Antibody substitutions on the tyrosine-and-acid face of a PTS IIA subunit

A single tyrosine on a helix, with a run of acidic residues farther along the chain, gave this binding site its character. The target was the PTS sugar transporter subunit IIA from Sneathia, part of a bacterial system that couples sugar uptake to phosphorylation. The structures and binding outcomes described here all came from computational prediction; none was measured in a laboratory.

Target sequence: MYGVIVTAHGSLATGLESALKLVNGEMKNVKYCNFLETYTSEDIKEKIKKAIQELEDYEGIFILTDIMGGTPSNQAVLLSQNEKNIKVLGGVNFSMLYAAANAEGNMEVALKDILEEFKEVIGYFGQEEKSSEQALFSDGI

Starting antibody, heavy and light variable domains: VH: EVQLQESGTELVKPGASVKISCKASGYIFTGSRSHWVKQRPEQGLEWIGYIDPFNFFTKYNEKFKVKATLTADQSSSTAYMQLNSLTSEDSAVYFCKRNFFGPDSSEYWGQGTTLTVSS VL: DIELTQSPSSLSASLGGKVTITCKASQDVYGYLGWYQHKPGKGPRLLIHYASKLQPGIPSRFRGSGSGRDYSFSISNLEGGDIATYYCLQYSSGYTFGGGTKLEIK

Folding the sequences together gives this model.
Amino acid sequence: MYGVIVTAHGSLATGLESALKLVNGEMKNVKYCNFLETYTSEDIKEKIKKAIQELEDYEGIFILTDIMGGTPSNQAVLLSQNEKNIKVLGGVNFSMLYAAANAEGNMEVALKDILEEFKEVIGYFGQEEKSSEQALFSDGI
Amino acid sequence: EVQLQESGTELVKPGASVKISCKASGYIFTGSRSHWVKQRPEQGLEWIGYIDPFNFFTKYNEKFKVKATLTADQSSSTAYMQLNSLTSEDSAVYFCKRNFFGPDSSEYWGQGTTLTVSS
Amino acid sequence: DIELTQSPSSLSASLGGKVTITCKASQDVYGYLGWYQHKPGKGPRLLIHYASKLQPGIPSRFRGSGSGRDYSFSISNLEGGDIATYYCLQYSSGYTFGGGTKLEIK
Repeated sequence: MYGVIVTAHGSLATGLESALKLVNGEMKNVKYCNFLETYTSEDIKEKIKKAIQELEDYEGIFILTDIMGGTPSNQAVLLSQNEKNIKVLGGVNFSMLYAAANAEGNMEVALKDILEEFKEVIGYFGQEEKSSEQALFSDGI
Repeated sequence: EVQLQESGTELVKPGASVKISCKASGYIFTGSRSHWVKQRPEQGLEWIGYIDPFNFFTKYNEKFKVKATLTADQSSSTAYMQLNSLTSEDSAVYFCKRNFFGPDSSEYWGQGTTLTVSS
Repeated sequence: DIELTQSPSSLSASLGGKVTITCKASQDVYGYLGWYQHKPGKGPRLLIHYASKLQPGIPSRFRGSGSGRDYSFSISNLEGGDIATYYCLQYSSGYTFGGGTKLEIK
């Protein structure tokens, strides 16, 4: 079982919390760190650091950020350096949060599974089924 | 209290299909994965796969990827497993299960569905 | 595609005795290995997770150990209620059960 930290600009992190609460109920393994308009880089760093400490008893921590290279993401990456059990992801949506909150097993495998689930549920209505293990499409036949 | 109620015993012919149900109660169905496990006396236990009932994402053991299809119905809190092209090798007890490990220390299995495939 | 080789396939032991079951993985499972007890007519019961951690309510006479590819499980002070089939389960990558060990008590 993994701890999860959501950190993002504005109130996006607590917005995702409100949605997860409807679908899963309260999740003890998930913490939320808003990067509010009045915050400095040090403010969000301290919130993420506190969240990491609160989740220290988990096998590892997934930190889900909104924008790769944004301030929350950069602070999360810095805090994760020299920590084998912290992985930082960008582009958080509800499906990524759901998958991370339910992740188990080896952390490298769990990370790949979170990203696979995230990618598999992105689409638009009327799109063709993704070619996976059911059928092989060969361009240029 | 958490309960997983499976459909009853099935007797089917080779080549047919069967759909096994697992009705969940006592927890938020969309908040946990639904797993399926096959049990045969001489072969032991085999993990088939899971479905996330929230977004219908599935993951399968490669051995079962063609044999089994996992679906879910959020409105009835029910997970389904369809088994296709049945053979005698598919005769087994099939269990549904919540997450193997979770924030809740409770572990719940369905009562099992006995499938018999006979000519 | 992680395979588990569980040994032995069956055991017979006396009340009050001790048994040991081994589980060898085809590759490193990093301690993500559990032990299940399965009695006929019931769903499997998880005894131990993460190689050595007892589930709540499981007596300390059940013990797991190991790392890497090599794991073991023991039951001390055997009771009649311990008659069951025991399975290891790896959950490092997907889920794989061992072949099982049938325990009888004389």

Residues are numbered sequentially along each chain. The tyrosine was target Tyr98. Beside it lay the nonpolar target residues Val23 and Phe94, and beyond it the acids Asp113, Glu116, Glu117 and Glu120. A loop carrying target Glu104, Gly105 and Asn106 completed the site, with Glu59 nearby. In the starting model, the heavy chain covered the tyrosine and the helical acids, while the light chain covered the loop. Each round below was compared with the best design so far.

1. The first round combined heavy threonine 30 to proline with light tyrosine 91 to phenylalanine. Heavy Thr30 had hydrogen-bonded through its side chain to the backbone of target Val23, and through its own backbone to target Tyr98. Light Tyr91 had made only slight contact with target Gly105 and Asn106. The pair scored below the starting design, which was kept. The variant's contacts could not be modelled reliably. Proline is rigid and lacks a backbone hydrogen, which may have disturbed the first heavy loop, but the two substitutions were not separated.

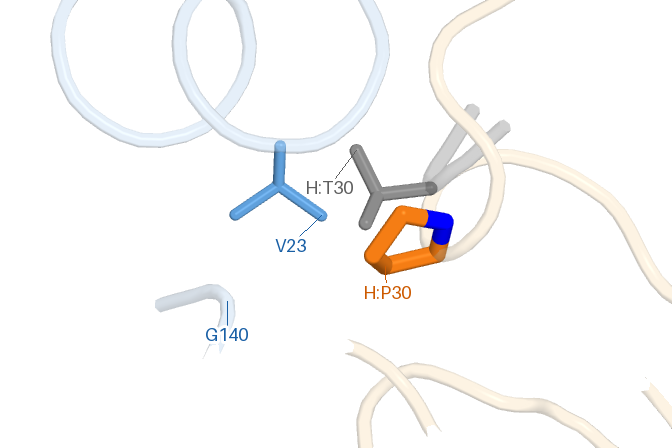
Heavy threonine 30 to proline near target Val23 and Gly140, with the old side chain in gray, the new one in orange and the target's residues in blue. These views use one predicted model apiece and draw its polar contacts as dashes; the text follows the consensus of the predictions, so the two can differ.

2. Light tyrosine 95 to aspartate was tried alone. The tyrosine had packed against target Glu104 and hydrogen-bonded to it. The substitution was predicted to be strongly deleterious, so the starting design stayed in place. No trustworthy set of new contacts emerged, but aspartate would have removed the aromatic ring and put a negative charge near an acid, a likely source of repulsion.

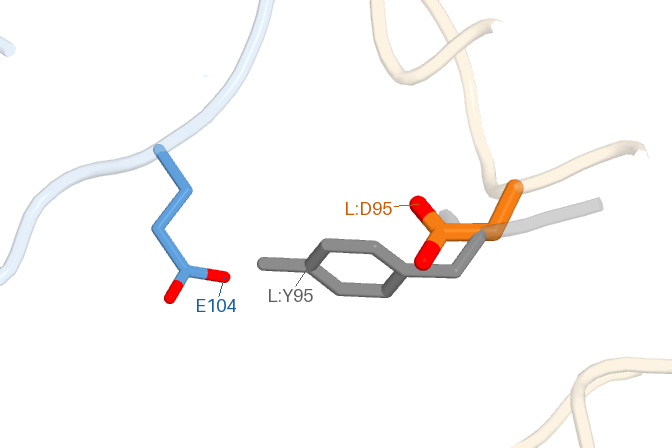
Light tyrosine 95 to aspartate, shown with target Glu104.

3. This round paired light tyrosine 32 to valine with light serine 92 to asparagine. Light Tyr32 had hydrogen-bonded to target Tyr2 and packed on target Glu59, Gly105 and Asn106; light Ser92 had joined its backbone to that of target Asn106. The modelled interaction became far weaker, and the pair was not carried forward. The new contacts were too uncertain to read. Valine can neither hydrogen-bond through its side chain nor supply an aromatic ring, which may have contributed, though the share owed to asparagine is unknown.

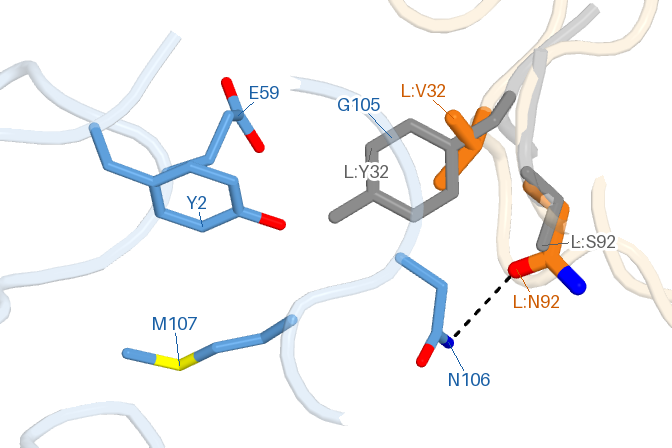
Light tyrosine 32 to valine and serine 92 to asparagine, with target Tyr2, Glu59, Gly105, Asn106 and Met107.

4. Three substitutions came together: heavy aspartate 52 to asparagine, heavy glycine 102 to leucine, and light serine 92 to proline. Heavy Asp52 had packed on target Tyr98 while sitting close to the like-charged Glu117. Heavy Gly102 had just brushed target Met1, and light Ser92 held its backbone bond to target Asn106. The trio scored far below the best design so far, which was again retained. Its interface was not modelled with confidence. Proline's missing backbone hydrogen could have cost the bond at position 92, but nothing here assigns the loss to one substitution.

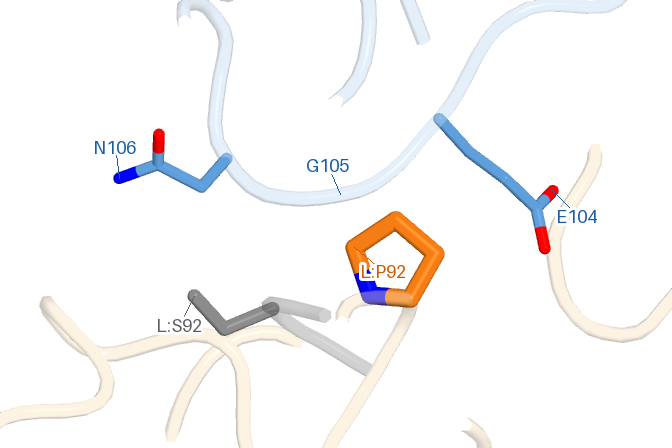
Light serine 92 to proline, laid onto the earlier design's pose, with target Glu104, Gly105 and Asn106.

5. The light chain then received tyrosine 32 to histidine and tyrosine 91 to tryptophan. Tyr32 still had its hydrogen bond to target Tyr2 and its packing on Glu59, Gly105 and Asn106, while Tyr91 made only slight contact with the last two. The pair was predicted to be beneficial and became the best design so far. Light His32 kept the packing and hydrogen-bonded to target Glu59 and to the backbone of Gly105; light Trp91 still made little contact. Light Tyr50 gained hydrogen bonds to target Glu59 and the backbone of Met1, whereas heavy Asn99 lost its bond to target Asn102. Histidine's ability to bond with an acid while remaining aromatic probably helped.

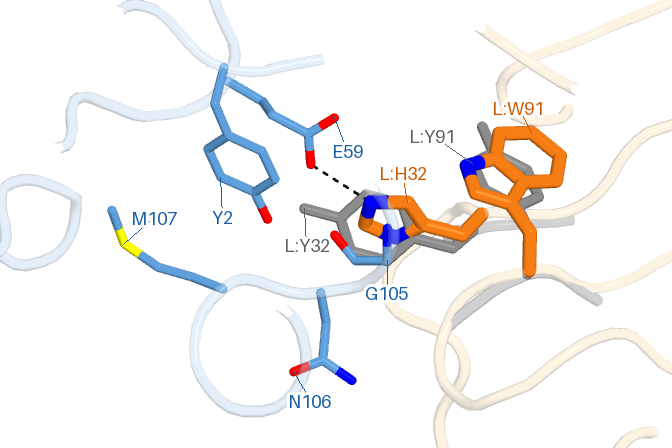
Light tyrosine 32 to histidine and tyrosine 91 to tryptophan, with target Tyr2, Glu59, Gly105, Asn106 and Met107.

6. In the second heavy loop, phenylalanine 54 was changed to leucine and asparagine 55 to threonine. Heavy Phe54 had packed on target Val23, Phe94 and Tyr98; heavy Asn55 had hydrogen-bonded to target Glu117 and packed on Val121. The double change scored above its parent and was carried forward. Heavy Leu54 kept all three nonpolar contacts, and heavy Thr55 kept its earlier ones while adding packing on target Tyr98. The salt bridge from heavy Arg33 to target Glu117 disappeared. Threonine's mix of a methyl and a hydroxyl group plausibly suited a spot between a tyrosine and an acid.

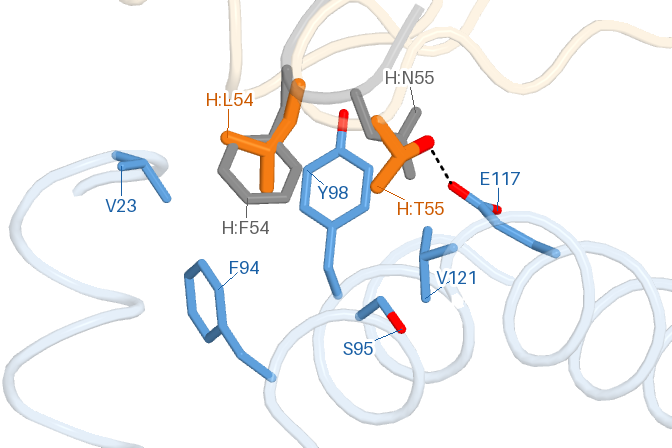
Heavy phenylalanine 54 to leucine and asparagine 55 to threonine, with target Val23, Phe94, Ser95, Tyr98, Glu117 and Val121.

7. Heavy phenylalanine 29 to tyrosine was tested singly. The phenylalanine had no steady contact with the target. With tyrosine there, the modelled interaction grew stronger, and this version became the best design so far. Heavy Tyr29 packed on target Val23, Asn24 and Gly25. Heavy Thr30 and Gly31 formed backbone-to-backbone bonds with target Val23, although Thr30 gave up its earlier bonds, and heavy Arg33 formed a salt bridge with target Glu104. The added hydroxyl may have made the ring better suited to this partly polar edge.

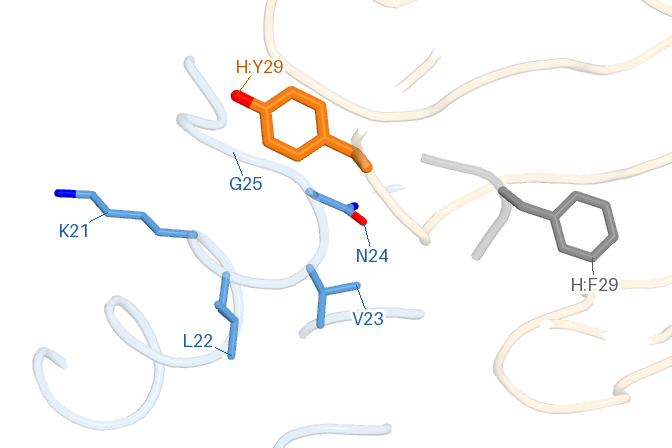
Heavy phenylalanine 29 to tyrosine, with the old binder laid onto the new pose, near target Lys21, Leu22, Val23, Asn24 and Gly25.

8. Heavy phenylalanine 101 to histidine came next, at a position where the phenylalanine packed on target Tyr98 and Asn102. The substitution was predicted to be deleterious and was dropped. Heavy His101 gained a hydrogen bond to target Glu104 and still packed on Asn102, but lost Tyr98. Heavy Arg33 also exchanged its salt bridge with target Glu104 for one with Glu117. The more polar ring was probably a poorer partner for the tyrosine.

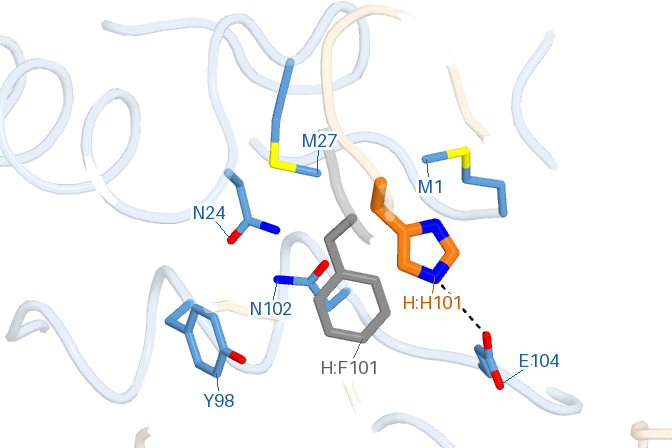
Heavy phenylalanine 101 to histidine, with target Met1, Asn24, Met27, Tyr98, Asn102 and Glu104.

9. Heavy glycine 102 to serine altered a residue that only grazed target Asn24 and Met27. It scored below the best design so far, which stood unchanged. Yet heavy Ser102 gained hydrogen bonds to the backbones of target Asn24 and Glu26, so the contacts do not account for the decline. Loss of glycine's flexibility is one possibility.

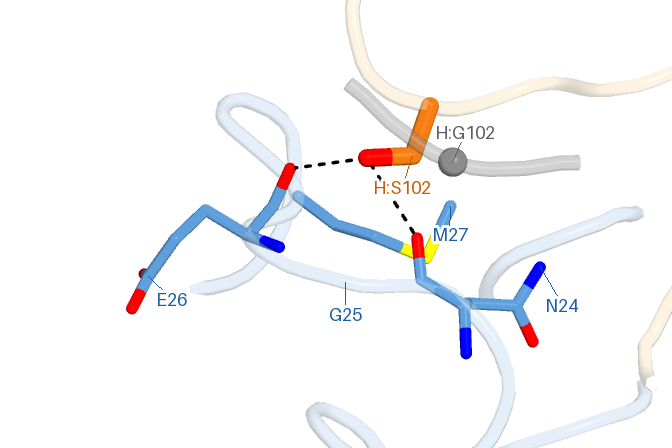
Heavy glycine 102 to serine, with target Asn24, Gly25, Glu26 and Met27.

10. Three heavy-chain substitutions were combined: glycine 31 to alanine, threonine 55 to asparagine, and phenylalanine 56 to tryptophan. Gly31 had shared a backbone bond with target Val23, Thr55 had packed on target Tyr98 and bonded to Glu117, and Phe56 had touched nothing steadily. The modelled interaction weakened greatly, and the trio was set aside. The antibody's pose shifted. Heavy Ala31 packed on target Asn24 and Tyr98, Asn55 kept only the bond to Glu117, and Trp56 remained without contact. Heavy Phe101 lost its packing on target Tyr98. Even alanine's small added bulk may have been awkward at position 31, but the combination leaves this unproven.

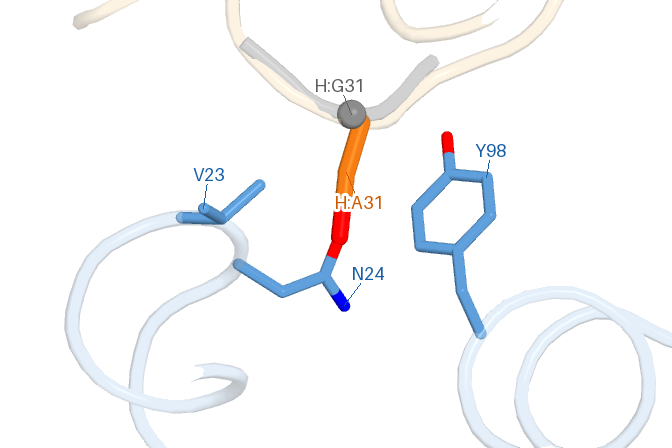
Heavy glycine 31 to alanine, with target Val23, Asn24 and Tyr98.

11. This round joined heavy threonine 30 to methionine, heavy proline 53 to methionine, and light serine 93 to asparagine. Heavy Thr30 had a backbone bond to target Val23, heavy Pro53 had no steady contact, and light Ser93 lightly touched target Asn106 and Val109. Together they were predicted to be beneficial and were carried forward. Heavy Met30 preserved the backbone bond and added packing on Val23; light Asn93 packed on Val109; heavy Met53 stayed clear of the target. Methionine's long nonpolar side chain likely suited the valine, though the gain belongs to the set.

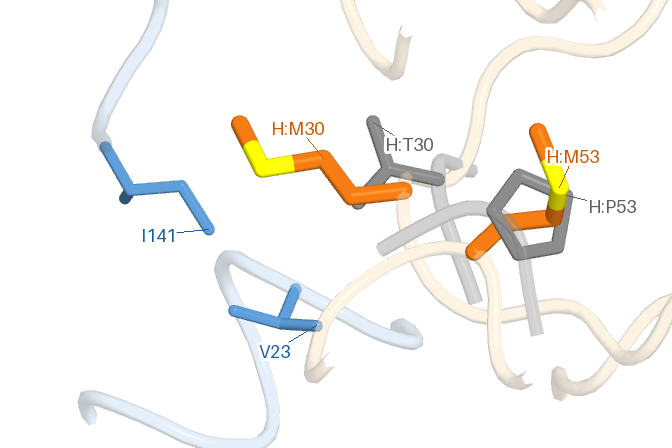
Heavy threonine 30 to methionine and proline 53 to methionine, with target Val23 and Ile141.

12. Heavy histidine 35 to tyrosine was combined with light tryptophan 91 to asparagine and light serine 92 to leucine. Heavy His35 had made no steady contact, light Trp91 had packed on target Glu104, and light Ser92 had bonded to target Asn106 through both backbone and side chain. The result scored far below the best design so far, which was retained. Heavy Tyr35 gained a hydrogen bond to Glu104, but light Asn91 barely reached Gly105, and light Leu92 offered only packing to Asn106. A nonpolar side chain facing a polar asparagine may explain part of the loss.

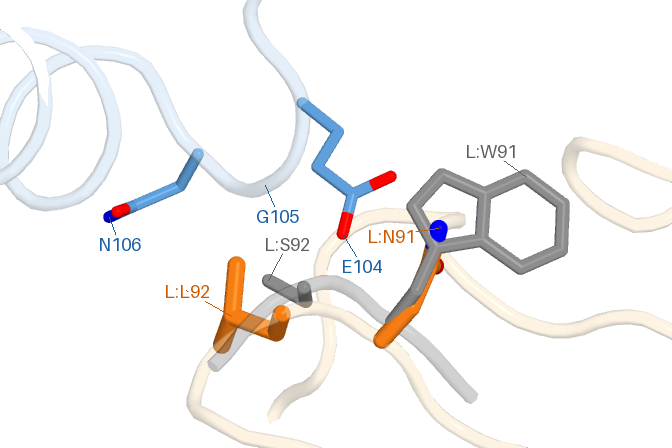
Light serine 92 to leucine and tryptophan 91 to asparagine, with target Glu104, Gly105 and Asn106.

13. Three more heavy-chain changes arrived together: tyrosine 29 to histidine, aspartate 52 to tyrosine, and leucine 54 to methionine. Tyr29 had packed on target Val23, Asn24 and Gly25; Asp52 had packed on and hydrogen-bonded to target Tyr98, despite its closeness to Glu117; Leu54 had packed on Tyr98. The trio was predicted to be deleterious and went no further. Heavy His29 kept only Asn24, and heavy Tyr52 packed on Tyr98 and Glu117 without the hydrogen bond. Heavy Met54 touched both Val23 and Tyr98, so its own contacts did not signal a problem. The lost polar bond at position 52 may have mattered.

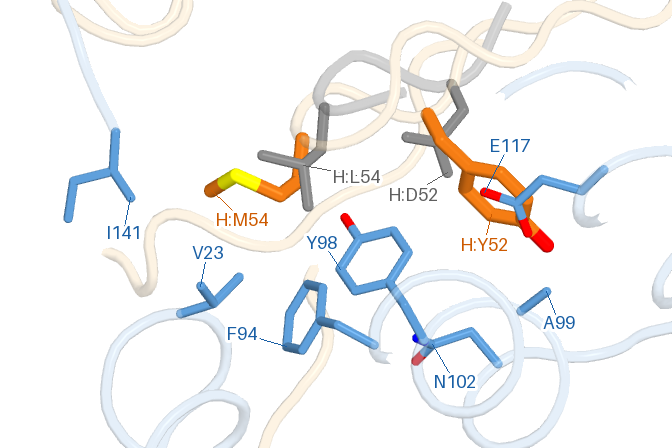
Heavy leucine 54 to methionine and aspartate 52 to tyrosine, with target Val23, Phe94, Tyr98, Ala99, Asn102, Glu117 and Ile141.

14. Light glutamine 55 to glutamate changed a residue that had no steady contact with the target. The substitution was predicted to be neutral, and the best design so far was left as it was. Glutamate made no steady contact either, so the added charge probably had little to act on.

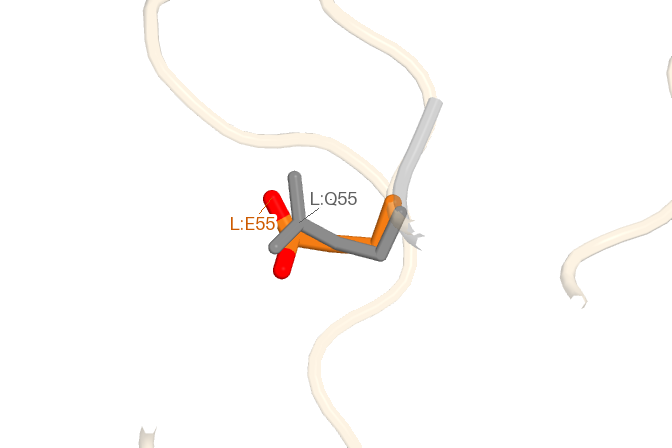
Light glutamine 55 to glutamate, with no target residue close enough to be drawn.

15. Heavy tyrosine 29 to lysine was paired with light serine 92 to aspartate. Heavy Tyr29 had packed on target Val23, Asn24 and Gly25, and light Ser92 had held target Asn106 through several hydrogen bonds. The pair scored about level with its parent and was not adopted. Heavy Lys29 only skimmed Val23 and Asn24, while light Asp92 kept the backbone bond and added a side-chain bond to the backbone of Asn106. Weaker packing in one place may have been offset by sound polar contact in the other, but the two effects were not separated.

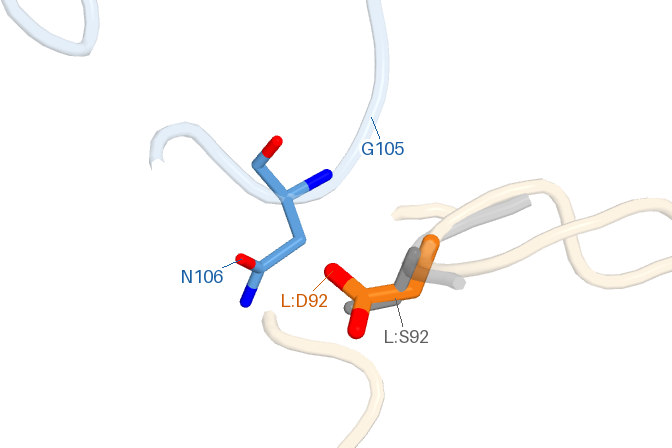
Light serine 92 to aspartate, with target Gly105 and Asn106.

The best design overall was therefore the one reached in round 11, predicted to be far better than the start. It carried heavy Tyr29, Met30, Met53, Leu54 and Thr55, and light His32, Trp91 and Asn93.

Final design, heavy and light variable domains: VH: EVQLQESGTELVKPGASVKISCKASGYIYMGSRSHWVKQRPEQGLEWIGYIDMLTFFTKYNEKFKVKATLTADQSSSTAYMQLNSLTSEDSAVYFCKRNFFGPDSSEYWGQGTTLTVSS VL: DIELTQSPSSLSASLGGKVTITCKASQDVYGHLGWYQHKPGKGPRLLIHYASKLQPGIPSRFRGSGSGRDYSFSISNLEGGDIATYYCLQWSNGYTFGGGTKLEIK

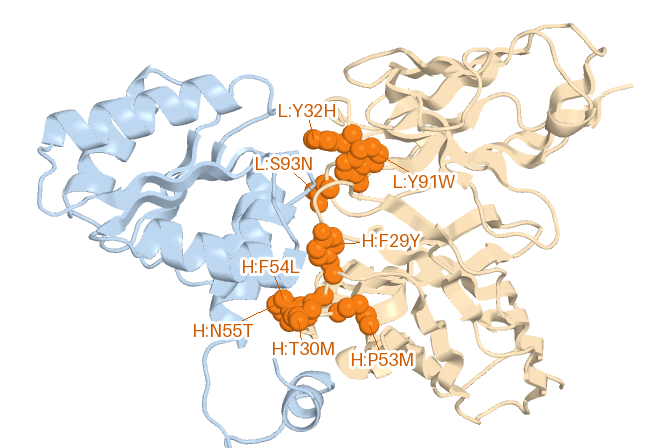
The whole final complex, with the target in pale blue, the binder in pale orange, and the side chains that differ from the start as orange spheres.

For this target, the predictions favored a heavy chain that set nonpolar and aromatic side chains against Tyr98 and Val23. Phenylalanine at heavy 101 was preferred to histidine, and tyrosine at 29 to phenylalanine. Leucine at 54 and methionine at 30 arrived in successful combinations, so their separate value is less certain. Threonine at 55 met both Tyr98 and Glu117. Heavy Arg33 and Lys59, never varied, placed positive charge by the target's acids, while Asp52 earned its place through Tyr98 despite lying near Glu117. Glycine at 102 was favored over serine; glycine at 31 also appeared safer, though alanine was tried only in company.

On the light chain, the loop around Glu104 and Asn106 called for polar or aromatic partners: histidine at 32, tyrosine at 95, and serine at 92, where aspartate was tolerated in a neutral pair. What to avoid was clearest at light 95, where a negative charge facing Glu104 was predicted to be very costly. Proline at heavy 30 or light 92, and nonpolar residues at light 32 or 92, appeared only in losing combinations, which makes them poor bets rather than settled failures.